User: How does a helical minibinder grip a sheet where greasy side chains lie among acids and bases? The target is a tail terminator protein, and the binder has 82 residues.

Target sequence: MSESKAVSAVMSKLKDVLGPVPLAVENQRFPELPSNGLWAAAFYLPASCRPVTLGQDGYDRLEAITQLDLNAPLQSGTFELRELADEVRGHFTAGTSLTYNGQEVRIRSCETSPGREVDNCYRVSLSIGWYSHINR

Starting binder: SDALRRSMLAFAKRLFSLLGLPDEYEAFAENGLATYQRLVREGLPFTLDAIREYGFPDASEETLRVISNVFRMADYYERASQ

Structure prediction before any mutation:
């Protein structure tokens, strides 16, 4: 059970839900952004990792946020982007469990930002709060 | 440089607000860019200790985690523009 598998549980679900929408992740280049379509970026934001059991073979509670930025071209309207945000949010509701290679993640919250113009695009962000128990 | 500043401040404002730390944004707005640039120039990681030492000696651990996350997000977009 590991941190990397916990992050992958969230990321693999994001990739599945986003489908053909290009998804950039940390430490990857932006190869080419769609000029007339949506694209996304995701960031892993660890918050804490604290023991929940004693002893050598115990568990730590990892708490984190995965931020998903959804981007659309300026002046393209907001309907398609907000529908995508709603679709993503529906897979990350509080209490949802995700599993990757035996590592379980539990979703604590999924909050959607107001839209904003930034970096020459219109952006809506989702903040996906989650926790996982990982081996010490 | 001005695009980096605006992007960094936008990330910080959103993240501090989401985590219930809106007052901490003002301290970040004063010193965050300079601290980020110093850490990058010195080849230092965006760890809590480095951020505390080089820019935010009185910040709580919770605030330092937000700053670290803001730096990583801003650095990602900065590198993507190259």
């Amino acid at each position: 059970m590991s941190e990397s598998k916990a992050v992958s549980a969230v990321m693999s679900k994001l990739k599945d839900v986003l489908g053909p929408v290009p998804l950039a992740v940390e430490n990857q280049r932006f190869p080419e952004l769609p000029s007339n379509g949506l694209w996304a970026a995701a960031f892993y934001l660890p918050a804490s990792c604290r023991p929940v059991t004693l002893g050598q073979d115990g568990y730590d509670r990892l708490e984190a946020i995965t931020q998903l930025d959804l981007n659309a071209p300026l002046q393209s309207g907001t309907f398609e982007l907000r529908e995508l945000a709603d679709e993503v949010r529906g897979h990350f509701t509080a209490g949802t469990s995700l599993t990757y290679n035996g590592q379980e993640v539990r979703i604590r919250s999924c909050e959607t930002s107001p839209g904003r113009e930034v970096d020459n695009c219109y952006r809506v962000s989702l903040s996906i709060g989650w926790y996982s128990h990982i081996n010490r | 440089s001005d695009a980096l500043r605006r992007s960094m401040l936008a990330f910080a404002k959103r993240l501090f607000s989401l985590l219930g730390l809106p007052d901490e944004y003002e301290a970040f707005a004063e010193n965050g860019l300079a601290t980020y640039q110093r850490l990058v120039r010195e080849g230092l990681p965006f760890t809590l200790d480095a951020i505390r030492e080089y820019g935010f000696p009185d910040a709580s651990e919770e605030t330092l985690r937000v700053i670290s996350n803001v730096f990583r997000m801003a650095d990602y977009y900065e590198r993507a523009s190259q």

Model: It has to cover nonpolar surface while compensating the polar groups it takes away from water. Every structure and outcome here is computed, by comparing predicted interfaces, and none is measured. Each variant is judged against the parent, the best design so far.

User: Binder Y76 is in helix 4. What happens to binding with Y76M?

Model: The starting binder has no reliable placement on the target, so its contacts are unknown. Predicted binding is roughly unchanged, and the methionine variant cannot be placed either.

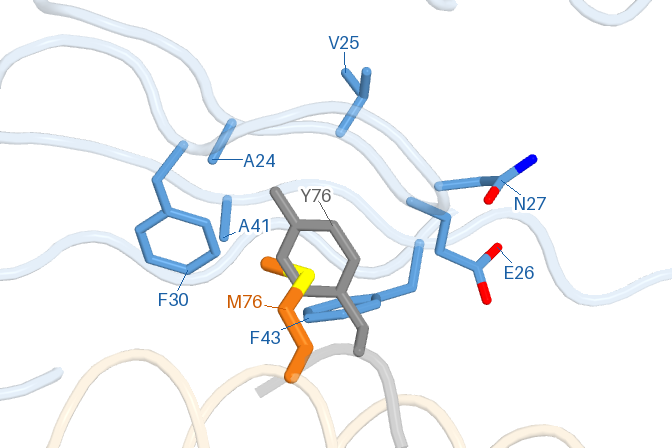
Y76M, with the old side chain gray, the new one orange and target residues, including A24, A41 and F43, blue. Dashes in these pictures mark polar contacts in a single prediction; the text goes by what most predictions agree on, which may be fewer bonds.

User: Would L15Y, in helix 1, improve on the parent?

Model: No, it is predicted to be a lateral move. The tyrosine is modelled against target L45 and I65, hydrogen-bonding to the P46 backbone, but these contacts bring no clear advantage.

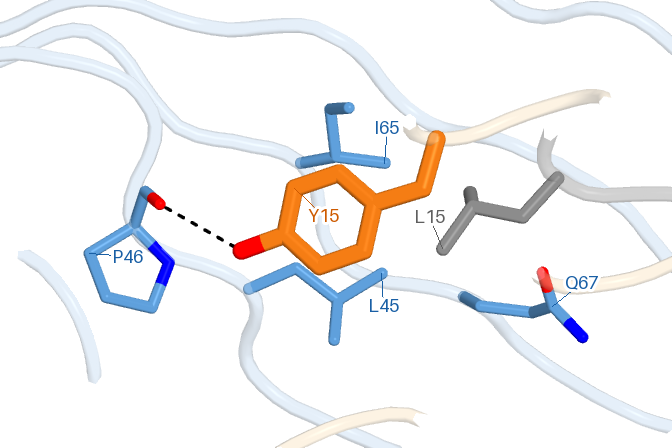
L15Y with target L45, P46, I65 and Q67.

User: Does R65N, in helix 4, bind more tightly than the parent?

Model: No, computed binding is essentially the same. Trading the long cation for a short amide leaves the binder's position unresolved.

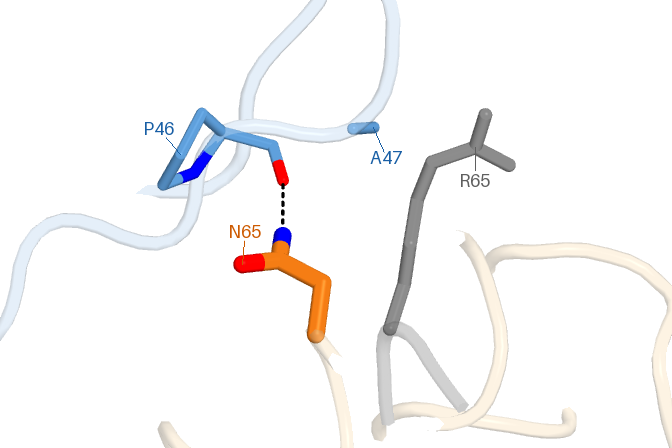
R65N beside target P46 and A47.

User: Is it true that L18H, in helix 1, leaves binding unaffected?

Model: Essentially yes, in the prediction. The docking stays uncertain, so the more polar histidine cannot be assigned a partner.

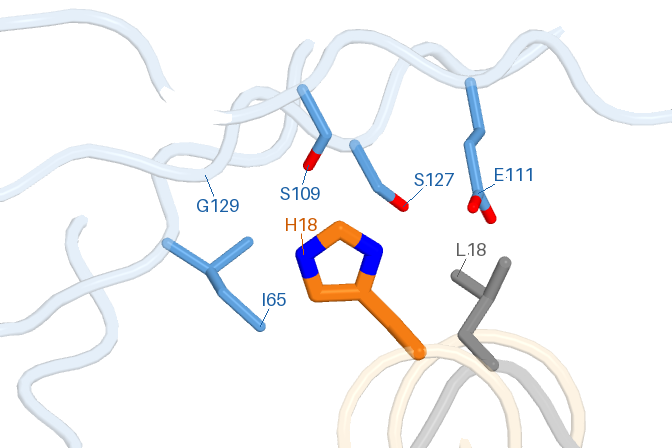
L18H near target I65, E111 and S127.

User: Is R72E, a charge reversal in helix 4, a gain or a loss?

Model: Seemingly a loss, as predicted binding falls. Without a trustworthy complex, contacts cannot explain why.

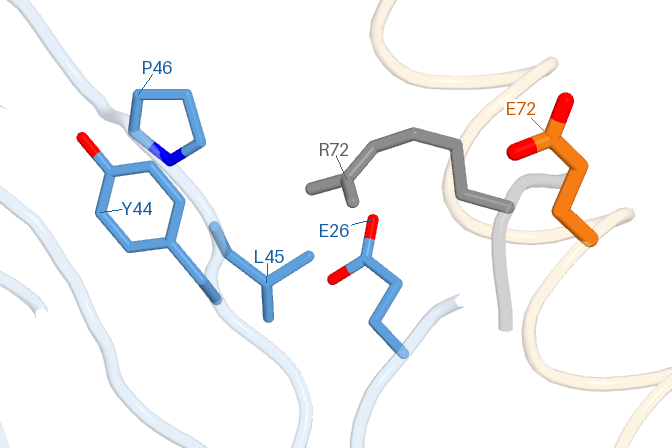
R72E with target E26, Y44, L45 and P46.

User: What happens if we go with L19K, in helix 1?

Model: Very little, by the prediction. Where the lysine lies against the target is unclear, and the starting binder remains the parent.

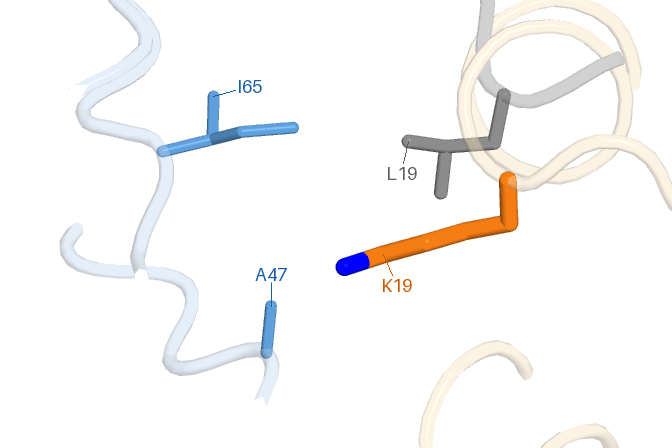
L19K beside target A47 and I65.

User: Would replacing the parent with S7E, also in helix 1, be an improvement?

Model: Yes, predicted binding improves. The binder now has a defined placement, with E7 forming salt bridges to target R116 and R123 and resting against V118. A carboxylate reaching two arginines probably anchors the helix in a way that short, neutral serine cannot. This variant becomes the parent.

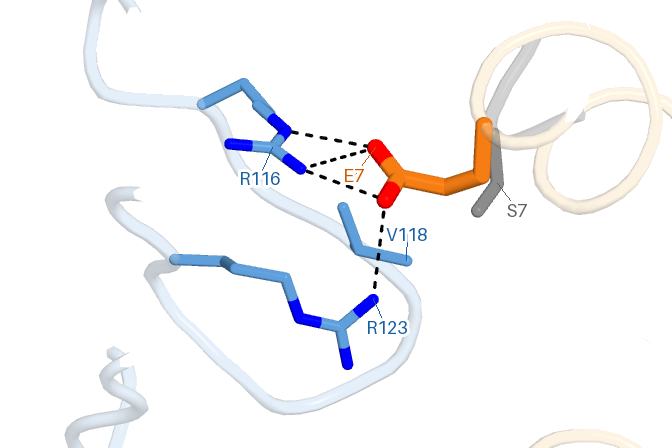
S7E with target R116, V118 and R123, the old binder overlaid on the new pose.

User: Binder F11, one helical turn along, lies against target Q67. Does F11R bind more tightly?

Model: Yes, far more tightly in the prediction. R11 forms a salt bridge with target D69, which apparently outweighs its closeness to the positive R116 and R123. Binder E7 may soften that repulsion. Binder L15 and M73 also gain contact with target Q67, and binder Y77 with target D119. The parent now carries S7E/F11R.

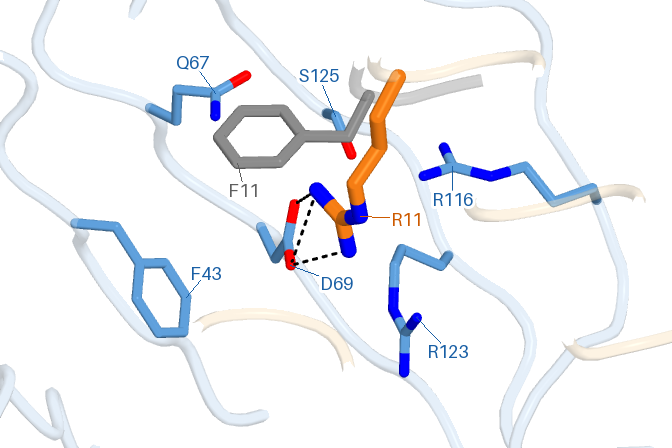
F11R among target Q67, D69, R116 and R123.

User: In helix 4, binder R72 pairs with target E26, while binder Y77 touches target W39, F43, D69, D119 and R123 and hydrogen-bonds to D69. Does R72H/Y77Q leave binding unaffected?

Model: No, predicted binding drops sharply, and the binder no longer settles into a dependable position. Losing the salt bridge, the aromatic packing or both could be responsible; this pair of swaps cannot separate them.

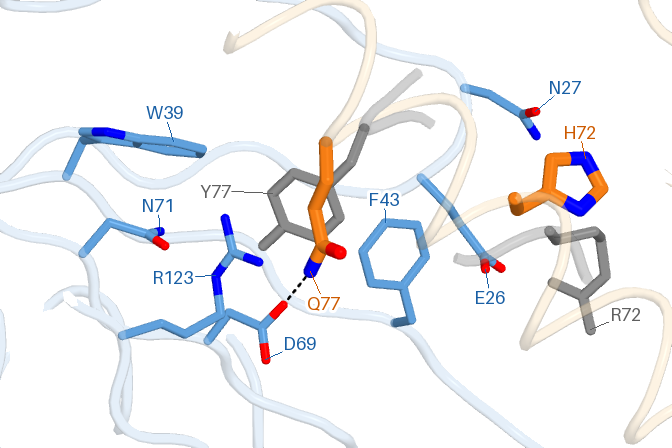
R72H/Y77Q with target E26, W39, F43, D69 and R123.

User: Binder E7 bridges target R116 and R123 and touches V118. Is E7V a gain or a loss?

Model: A predicted loss. Valine only grazes V118, and both salt bridges disappear. Binder R11 is no longer close to those arginines, but that relief seems too small to compensate.

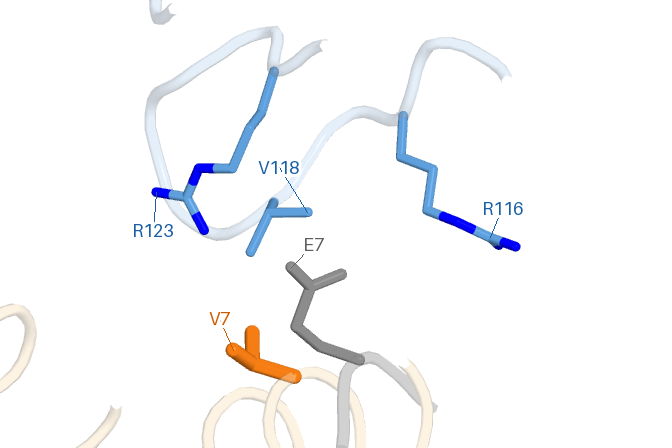
E7V facing target R116, V118 and R123.

User: What happens with E7Q, which turns that same bridging carboxylate into an amide?

Model: Computed binding gets much weaker. Q7 still lies against target V118 and hydrogen-bonds to R123, but makes no salt bridge. Since the shape is nearly preserved, the negative charge is probably what matters. The contacts do not clearly explain why glutamine costs more than valine.

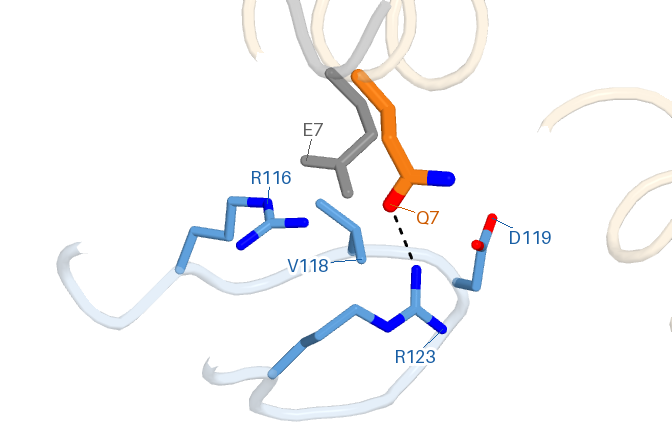
E7Q with target R116, V118, D119 and R123.

User: Binder R11 pairs with target D69, close to R116 and R123. Would R11Y improve on the parent?

Model: No, it is a predicted setback. Tyrosine leans on target Q67, as phenylalanine does, and the salt bridge is gone. Both aromatics trail arginine, suggesting that pairing with D69 is worth more here than a ring's packing.

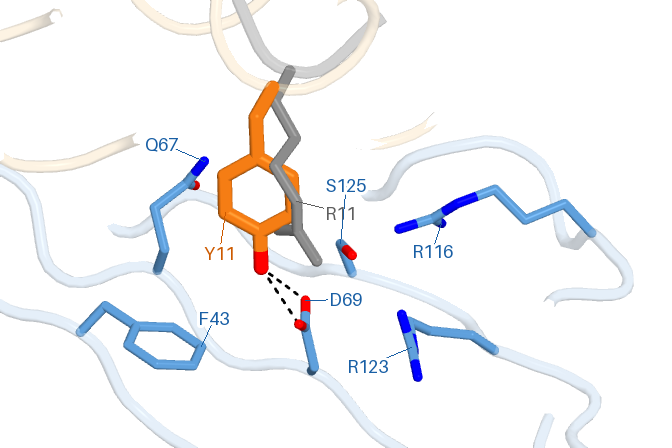
R11Y among target Q67, D69, R116 and R123.

User: Binder Y77 sits among target W39, F43, D119 and R123, hydrogen-bonded to D69. Does Y77R bind more tightly?

Model: No, modelled binding is far weaker, and no reliable complex emerges. The nearby acids might seem to invite arginine, but it removes the aromatic ring and could put a positive charge near target R123 and binder R11. That explanation is tentative.

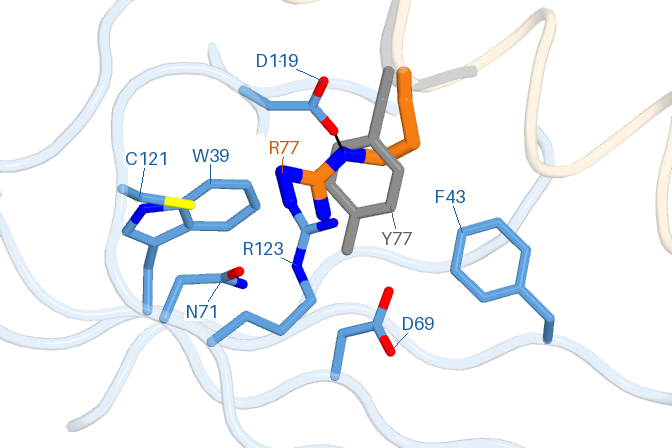
Y77R with target W39, F43, D69, D119 and R123.

User: Binder L18 rests on target I65 and E111. Is binding unaffected by L18N?

Model: No, it is expected to drop. Asparagine only brushes target I65, E111 and S127. Leucine's larger nonpolar surface probably covers I65 better than a small amide does.

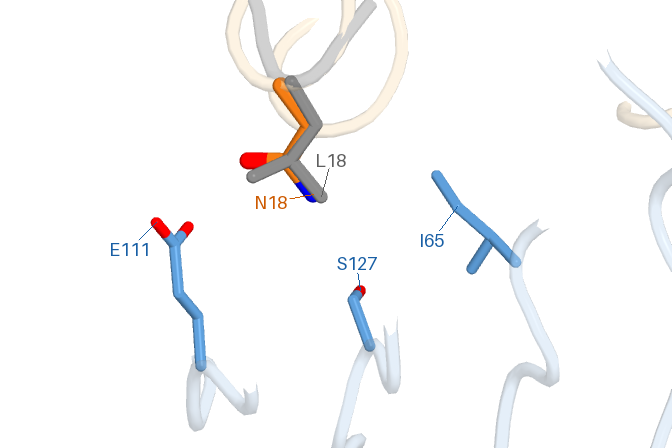
L18N near target I65, E111 and S127.

User: Binder L15 contacts target L45, I65 and Q67, while binder V66, in helix 4, just reaches L45. Is L15V/V66I a gain or a loss?

Model: A large loss in the prediction. V15 keeps target L45 and I65 but loses Q67, and I66 finds no consistent partner. Binder R65 also loses its hydrogen bond to the target A47 backbone, and binder E78 comes near the like-charged target D119. The helices may sit differently, though neither swap can be blamed alone.

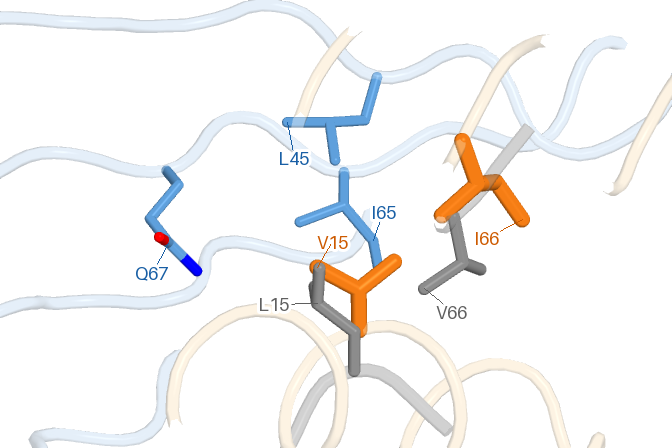
L15V/V66I with target L45, I65 and Q67.

User: Binder Y77 offers its ring to target W39 and F43 and a hydrogen bond to D69. What happens with Y77F?

Model: Predicted binding weakens. Phenylalanine keeps all the packing partners and adds target A41, but loses the hydrogen bond. Only the hydroxyl is removed, so it likely earns its place by giving the D69 carboxylate a polar partner.

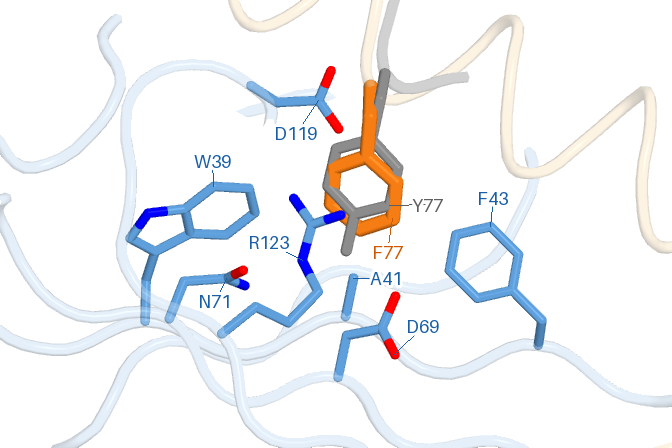
Y77F among target W39, A41, F43 and D69.

User: In the S7E/F11R parent, R72 forms a salt bridge with target E26. Would R72E be an improvement in this setting?

Model: No, it is computed to be a lateral change. E72 has no lasting target contact, while binder Y76 picks up target R29 and binder A80 meets target L33. These may offset the lost bridge, or the bridge may be worth little. The same swap is a predicted loss in the starting binder, so background matters. The parent stays.

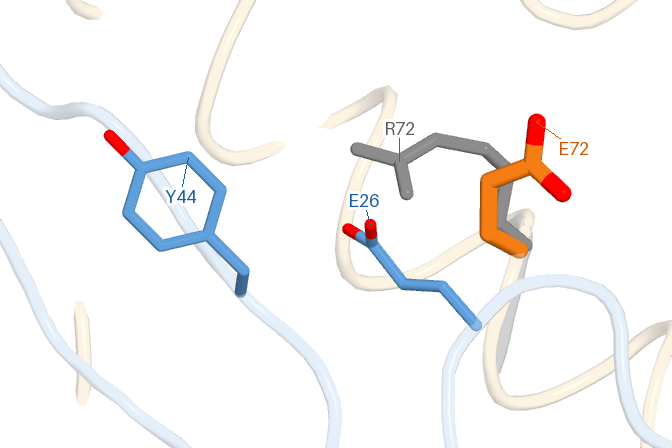
R72E beside target E26 and Y44.

User: In helix 4, binder N69 touches target L45 and hydrogen-bonds to Q67, and binder Y76 lies on target W39 and F43. Does N69I/Y76F bind more tightly than the parent?

Model: Yes, tighter binding is predicted. I69 gives up the hydrogen bond and spreads over target F43, Y44 and L45, although binder L15 loses touch with L45. F76 keeps target W39 and F43 and adds A24 and A41. Fuller coverage of this nonpolar patch is the likely reason, but the credit cannot be divided between the swaps. Both are kept.

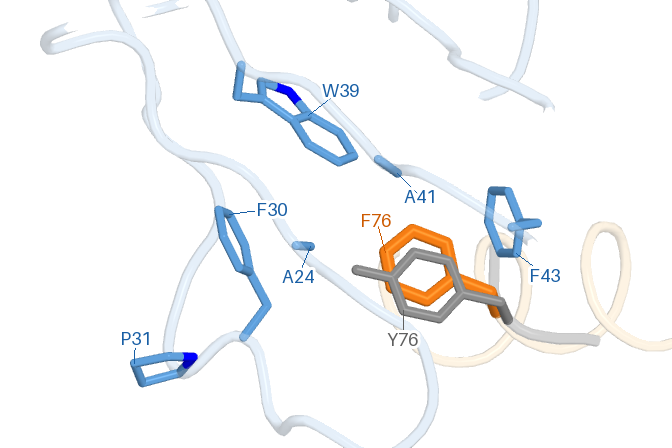
Y76F with target A24, W39, A41 and F43.

User: Which design is best overall?

Model: The S7E/F11R/N69I/Y76F variant, which has a confidently modelled interface and far better predicted binding than the start.

Its sequence: SDALRREMLARAKRLFSLLGLPDEYEAFAENGLATYQRLVREGLPFTLDAIREYGFPDASEETLRVISIVFRMADFYERASQ

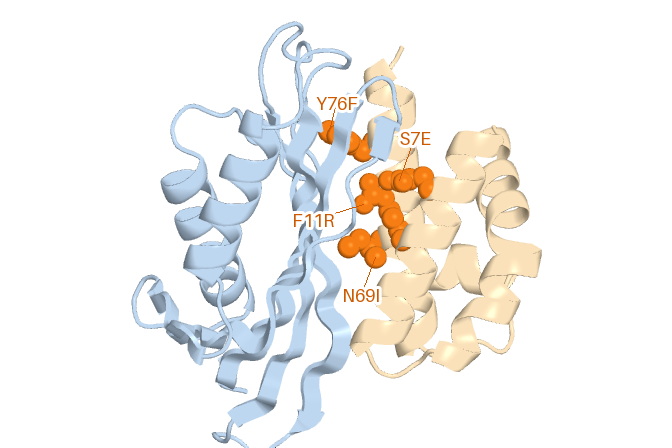
The whole final complex, with the target pale blue, the binder pale orange and side chains that differ from the start as orange spheres.

User: What does this target want from a binder?

Model: On helix 1, the predictions favor matched charges: glutamate at binder position 7 for target R116 and R123, and arginine at 11 for target D69. Further along, binder L15, L18 and L19 surround target I65, with the most direct support for leucine at 18.

On helix 4, they favor tyrosine at 77, whose ring meets target W39 and whose hydroxyl can account for the final design's hydrogen bonds to D69 and N71. They also favor nonpolar I69 and F76, taken together, over the patch around target F43. Binder E62 pairs with target R50 but is untested, and the salt bridge from binder R72 looks dispensable in the S7E/F11R background.

The predictions argue against a neutral residue at 7, an aromatic at 11, a small amide at 18, the L15V/V66I pair, and removing either the ring or the hydroxyl at 77. Swaps that change little in a binder with no settled placement are weak evidence that those positions are free to vary.